The site on this target, a phage tail collar domain-containing protein from Rhodospirillales, posed a problem of mixed chemistry. Aromatic and aliphatic side chains lay among glutamines and glycine-rich loop backbone, so a binder had to cover nonpolar surface without stranding polar groups.

Target sequence: MNRKKTRISLAAATLALGTGVSMFSAPAYACGEDTYLGSICAVAAKYCPSGFLPAQGQLLSTSQNQALYYLLGNTYGGDGQTTFALPDLRGRTVTGVGSGPGLTPVPLGQRRGQEGVTLTPAQVPTANGPLSSGNQAATQTVPTLPPQLGLTYCISTGGLFPPQP

Starting minibinder, 89 residues: SLSFSPEEIKRFRLRIREDGEEKVFRFQGFLLEDDELILFVQDENRNQYLFIVPDPEKFKEAVRDGRGVLEAKYMGKPVTVDFEKAPEQ

Co-folded model of the target and the binder:
Amino acid sequence: MNRKKTRISLAAATLALGTGVSMFSAPAYACGEDTYLGSICAVAAKYCPSGFLPAQGQLLSTSQNQALYYLLGNTYGGDGQTTFALPDLRGRTVTGVGSGPGLTPVPLGQRRGQEGVTLTPAQVPTANGPLSSGNQAATQTVPTLPPQLGLTYCISTGGLFPPQP
Amino acid sequence: SLSFSPEEIKRFRLRIREDGEEKVFRFQGFLLEDDELILFVQDENRNQYLFIVPDPEKFKEAVRDGRGVLEAKYMGKPVTVDFEKAPEQ
């Protein structure tokens, strides 16, 4: 299927004005062609649109991706001379960067959290109290994952360099 | 200060001659750093490069005039860049 969506849903409401000027409102796309370089968007398809790569931690050449390298640096990996990495969002939830009130600071590119935690026997509740640490030195792994739905995260590699404020 | 609309940027073309061959680039954006202008550009294969322009005022003049010639550095070497705006579509 080779279909391009160029405009629609918003245009219907705009065209109701009937002023004798035909105004097509461009559709809003999550991964649109006007997306700034380095922007991340999610799509429900198995592939990213042209101008995007899946955010899967792959290494890119610094010499062939100089604008993106100038923007990302080696924040997500790579040797910082000939290669740099894209963010790897497979199996990860994004969170806001910065120091929210009462919250642990989150630097850009920070990876954190675990899919499970291993409890000591004393930490495992049972009907008869916590597990003994003696002969049954059994550790318990408790999943930490909420219900989730995977989508494809895409990063713009061909967009315009974002202007600095 | 420099500010361009996305529609205007799409019209920018930068050309160099390297070993007798012309290379044409589309403009991707810019950054002003240490009084030098860094121009980010793409070739037809979406490979990204930069030109370091020591005199940002020359670029402003070329944009204003719709064409111009810039002295720059490309991959550490001096180069002459021909700037022009393509006709509106």

All structures and binding outcomes here were computed, not measured. Each trial was compared with the parent, the best design up to that point.

## Trial 1: E33D and N47Q

This pair was predicted to make the binder inferior to the parent. On the binder's second strand, the shorter Asp33 kept Glu33's hydrogen bond to target Tyr70. On the fourth, the longer Gln47 lay against target Gln64, as Asn47 had. Binder Ile9 also reached target Leu160, so the contacts did not explain the loss.

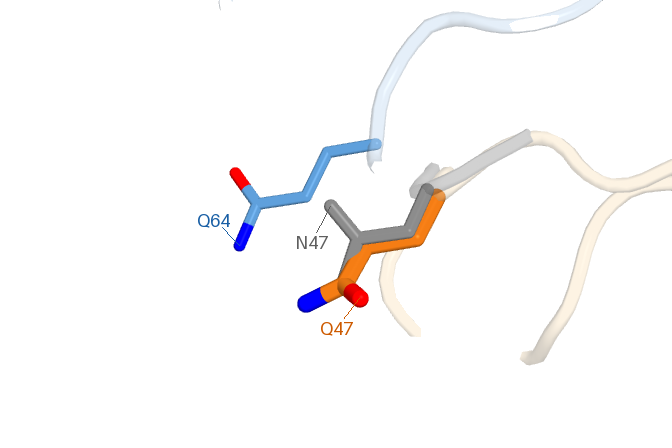
N47Q beside target Gln64, with the old side chain in gray, the new one in orange and target residues in blue. In every panel, a dashed line is a polar contact in that particular model; a bond that most other predictions lack is treated as absent in the text.

## Trial 2: Y49F

Y49F probably made no real difference to affinity. Binder Tyr49, on the fourth strand, only grazed target Ser63 and Gln66, and phenylalanine did the same. The hydroxyl appeared dispensable, and the parent was kept.

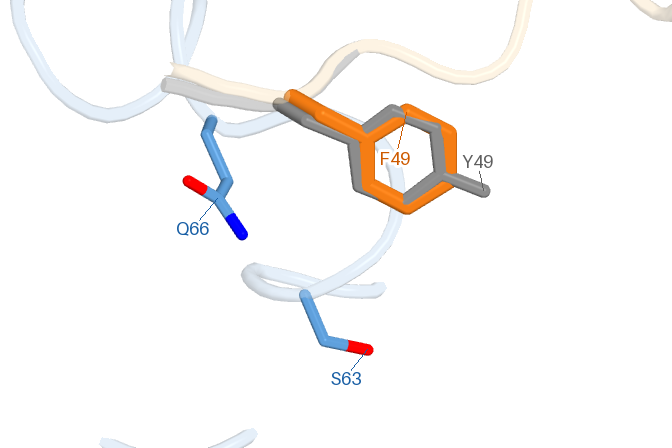
Y49F with target Ser63 and Gln66.

## Trial 3: Q28R and L50P

Together these probably gave a worse binder. Binder Gln28, on the second strand, had hydrogen-bonded to the backbone of target Gly159. Arginine bonded to Gly158 instead, while still touching Leu160 and pairing backbones with Phe161.

Binder Pro50 stayed against target Gln66 but lost Leu50's backbone hydrogen bond to it. Nearby, binder Asn47 lost contact with target Gln64, and binder Gln48 with Gln64 and Asn65. Proline lacks a backbone NH and may have disturbed the fourth strand, although its effect was not isolated.

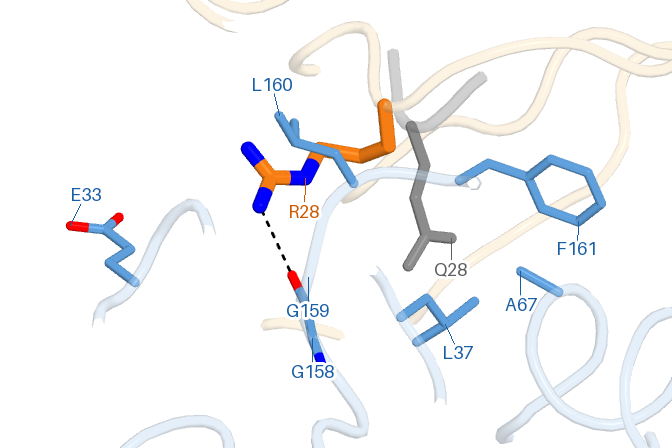
Q28R with target residues including Gly158, Gly159, Leu160 and Phe161.

## Trial 4: L31Q and F40E

Once these mutations were made, the predicted interaction was severely undermined. Binder Leu31, on the second strand, had rested against target Tyr70 and Gln164, while Phe40, on the third, had covered target Ala67, Tyr70 and Phe161. The variant could not be placed reliably on the target. Burying a carboxylate in that nonpolar patch would plausibly be costly, but the glutamine's share was unknown.

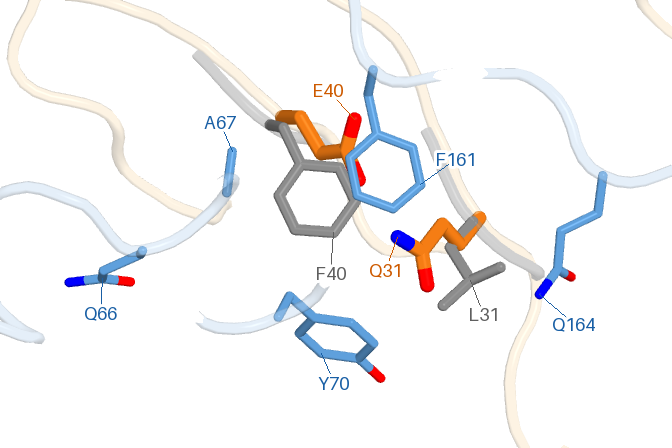
F40E and L31Q laid onto the parent's pose, with target Gln66, Ala67, Tyr70, Phe161 and Gln164.

## Trial 5: E33K

The predicted affinity of the E33K variant came out about even with the parent's. Binder Glu33's hydrogen bond to target Tyr70 gave way to a glancing lysine contact. Tolerance of a charge reversal suggested that this bond contributed little. The mutation was not kept.

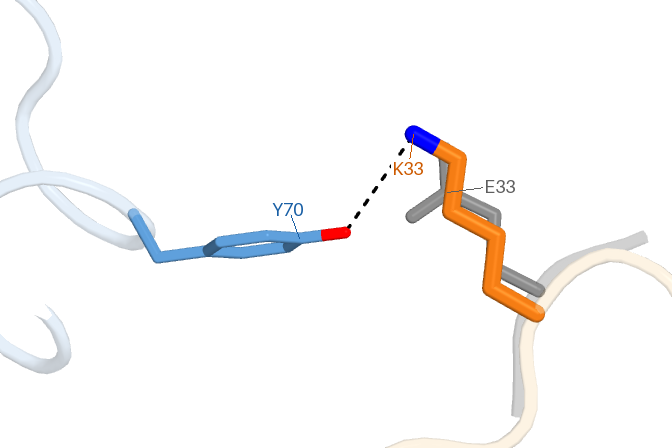
E33K beside target Tyr70.

## Trial 6: F40L

Modelling F40L suggested far poorer binding. With leucine replacing the binder's ring against target Ala67, Tyr70 and Phe161, no dependable binding arrangement emerged. This single mutation implied that hydrophobicity alone was insufficient. Leucine is smaller and lacks a flat aromatic face, and presumably fitted the target's rings less well.

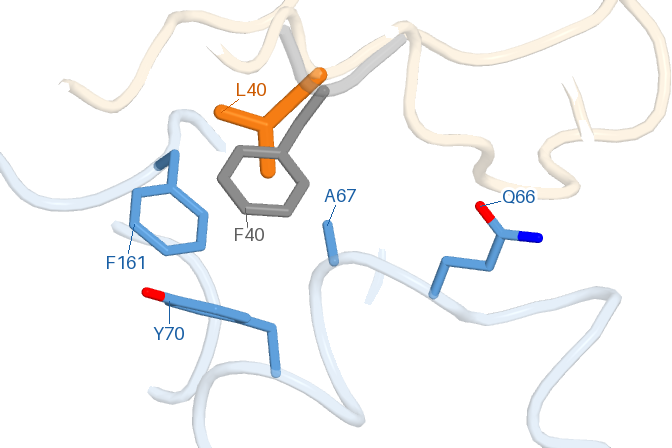
F40L with target Gln66, Ala67, Tyr70 and Phe161.

## Trial 7: Q28R and Q42E

In terms of binding, this pair presumably left the design inferior to the parent. Binder Arg28 kept the backbone pairing with target Phe161 and lay against Gly159 and Leu160, without glutamine's hydrogen bond to Gly159. On the binder's third strand, Gln42 had only brushed target Thr157 and Gly158, whereas Glu42 bonded to the Gly159 backbone. Binder Arg46 lost its bond to target Ser50.

Charged groups may have been costly to strip of water beside this uncharged loop, but neither mutation was tested alone.

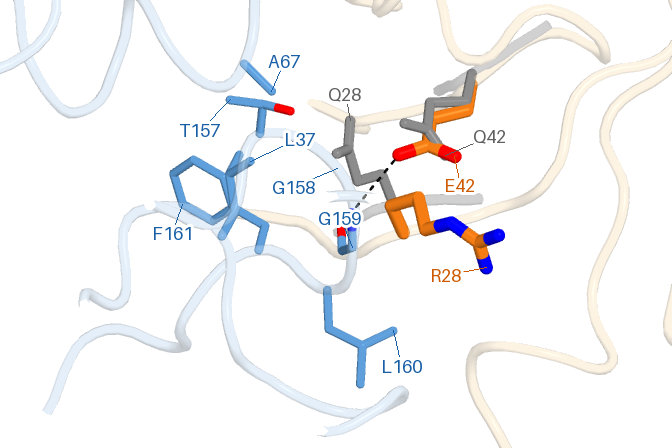
Q28R and Q42E with target residues including Thr157, Gly158, Gly159, Leu160 and Phe161.

## Trial 8: P6W and F40Y

These mutations probably brought a large loss in affinity. Binder Pro6, in the first helix, had only skimmed target Leu160, and Phe40 had occupied the nonpolar patch. The variant's position on the target was too uncertain to assign contacts. Tyrosine preserved the ring, but its hydroxyl may have lacked room or a partner. The bulky Trp6 could also have contributed.

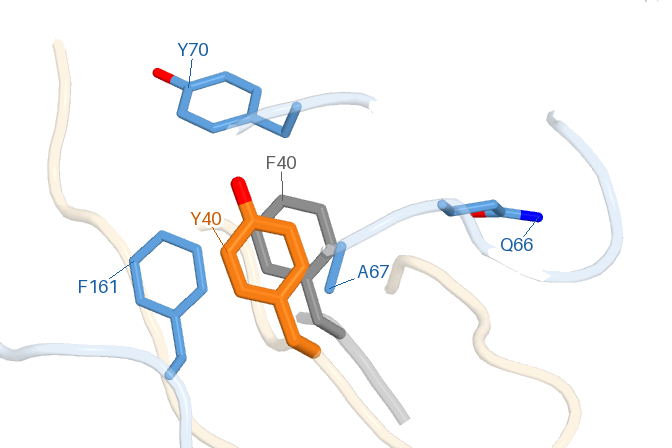
F40Y with target Gln66, Ala67, Tyr70 and Phe161.

## Trial 9: Q28K and F40W

This variant was probably a far worse binder. It put a charge where binder Gln28 had met target Gly159 and Leu160, and a larger ring where Phe40 had met Ala67, Tyr70 and Phe161. No credible complex was obtained. Tryptophan may have been too large, consistent with a close fit around phenylalanine, though lysine's effect could not be separated.

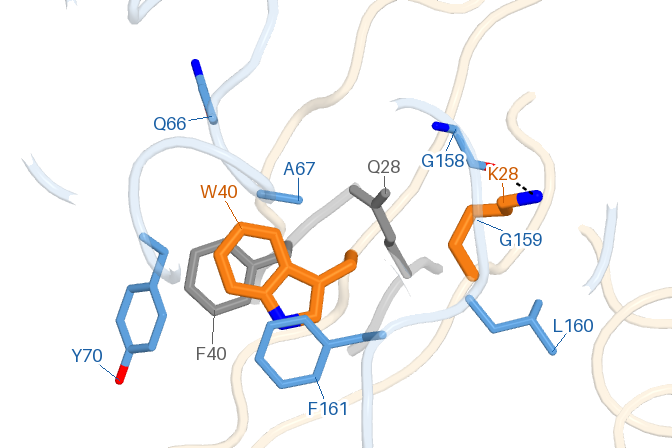
F40W and Q28K with target residues including Ala67, Tyr70, Gly159, Leu160 and Phe161.

## Trial 10: R26K and L31R

With these mutations, the modelled interaction was about as strong as the parent's. Binder position 26, on the second strand, had no stable target contact with either side chain. Binder Arg31 preserved leucine's packing on target Tyr70 and Gln164 and added a hydrogen bond to Gln164, while binder Gln28 lost its bond to target Gly159. The parent was retained.

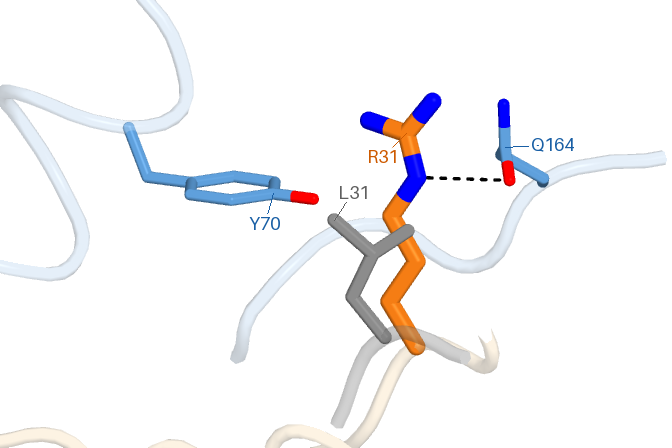
L31R with target Tyr70 and Gln164.

## Trial 11: L31R

Alone, L31R came out about level with the parent in predicted affinity. Binder Arg31 lay against target Tyr70, Gln164 and now Phe161, this time without a hydrogen bond, and binder Tyr49 settled against target Gln66. Arginine's hydrocarbon stem could apparently stand in for leucine. The parent did not change.

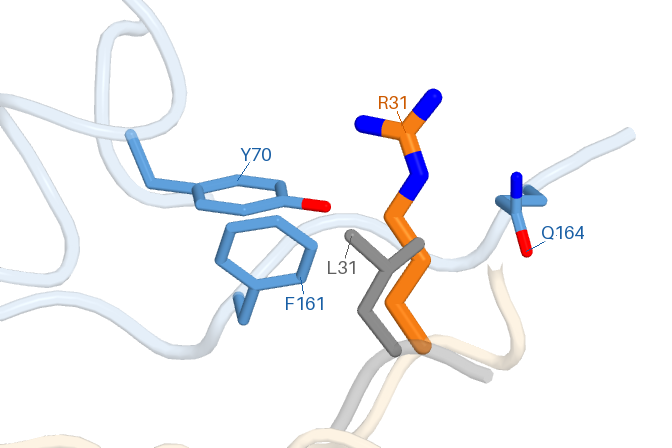
L31R with target Tyr70, Phe161 and Gln164.

## Trial 12: K10R

Modelling K10R suggested essentially unchanged binding. In the binder's first helix, arginine formed the same salt bridge to target Asp34 as lysine had. Either positive group seemed adequate, and Lys10 stayed.

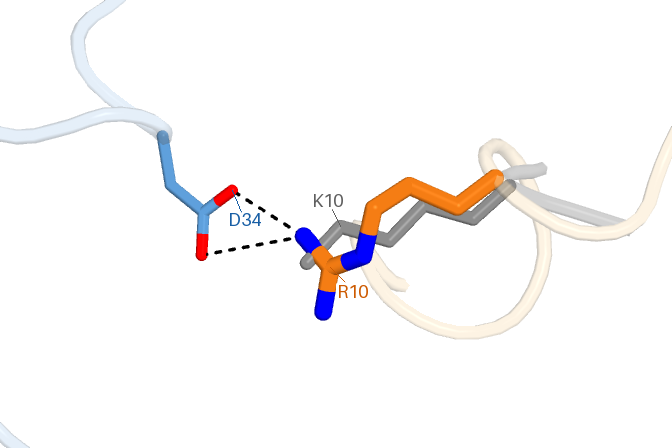
K10R beside target Asp34.

## Trial 13: Q28L

Q28L presumably made the binder superior to the parent. Binder Leu28 kept the backbone pairing with target Phe161 but gave up glutamine's hydrogen bond to Gly159 and its packing on Leu160. Binder Arg46 also lost its bond to target Ser50.

These contacts did not account for the gain. Leucine may have steadied the strand or been easier to desolvate than an amide or a charged group. The variant became the parent.

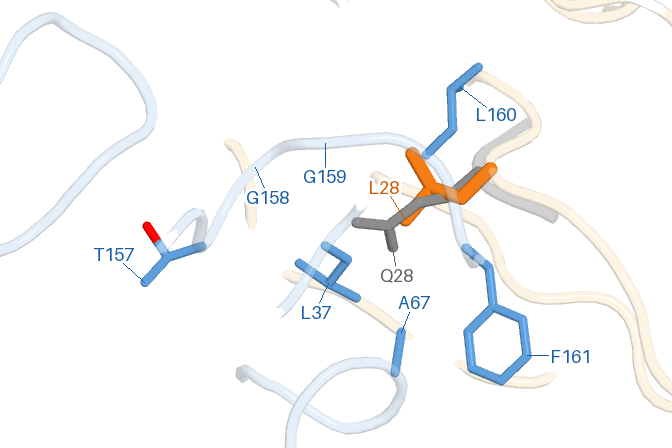
Q28L with target residues including Gly158, Gly159, Leu160 and Phe161.

## Trial 14: L31Y and N47M

This pair probably made no real difference to affinity. In the new parent, binder Leu31 touched target Tyr70, Phe161 and Gln164, and tyrosine covered the same residues. Binder Met47 took over Asn47's contact with target Gln64, and the backbone of binder Leu32 gained a hydrogen bond to target Gln164. Both mutated positions appeared permissive, and neither change was kept.

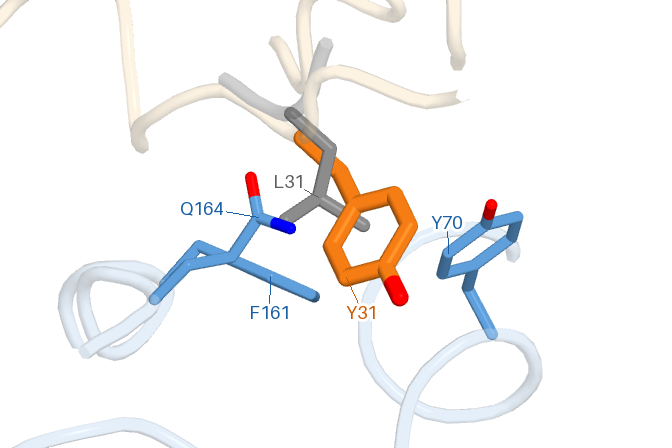
L31Y with target Tyr70, Phe161 and Gln164.

## Trial 15: L31R and M75N

This combination probably gave a better binder. Binder Arg31 kept leucine's packing on target Tyr70 and Gln164, lost Phe161 and hydrogen-bonded to Gln164. In a binder loop, Met75 had scarcely reached target Gln66, whereas Asn75 formed a hydrogen bond with it, as suits a pair of amides. Binder Tyr49 also closed against Gln66.

L31R had been neutral on the earlier parent, which hinted at a role for Asn75, but neither mutation was isolated on this one. Both were carried forward.

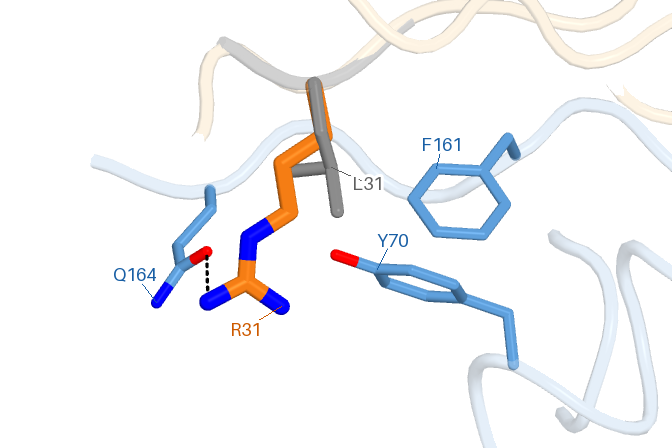
L31R with target Tyr70, Phe161 and Gln164.

## The final design

The best design carried Q28L, L31R and M75N. It was predicted to bind far better than the starting design, with a confidently modelled interface.

Final sequence: SLSFSPEEIKRFRLRIREDGEEKVFRFLGFRLEDDELILFVQDENRNQYLFIVPDPEKFKEAVRDGRGVLEAKYNGKPVTVDFEKAPEQ

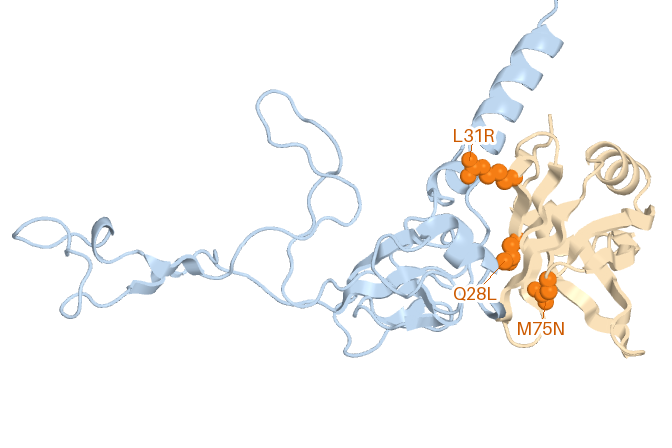
The final complex, with the target in pale blue, the binder in pale orange and side chains that differ from the start as orange spheres.

The predictions favored, above all, phenylalanine at binder position 40, against target Ala67, Tyr70 and Phe161, with binder Ile38 also on Tyr70. Every variant replacing Phe40 fared far worse, although only leucine was tested alone. Backbone hydrogen bonds framed this patch, from binder position 28 to target Phe161 and from binder Gln48 and Leu50 to the stretch around target Gln66. Gln48 also bonded to the backbone of target Ala67, Leu68 and Thr157, but was never varied.

The models preferred leucine to glutamine at binder position 28, and favored Arg31 with Asn75 as partners for target Gln164 and Gln66. They accepted leucine, arginine or tyrosine at 31, either lysine or arginine at 10 opposite target Asp34, and lysine at 33. Besides replacing Phe40, the changes to avoid were a positive charge at 28 and proline at 50, though both appeared only in paired mutations.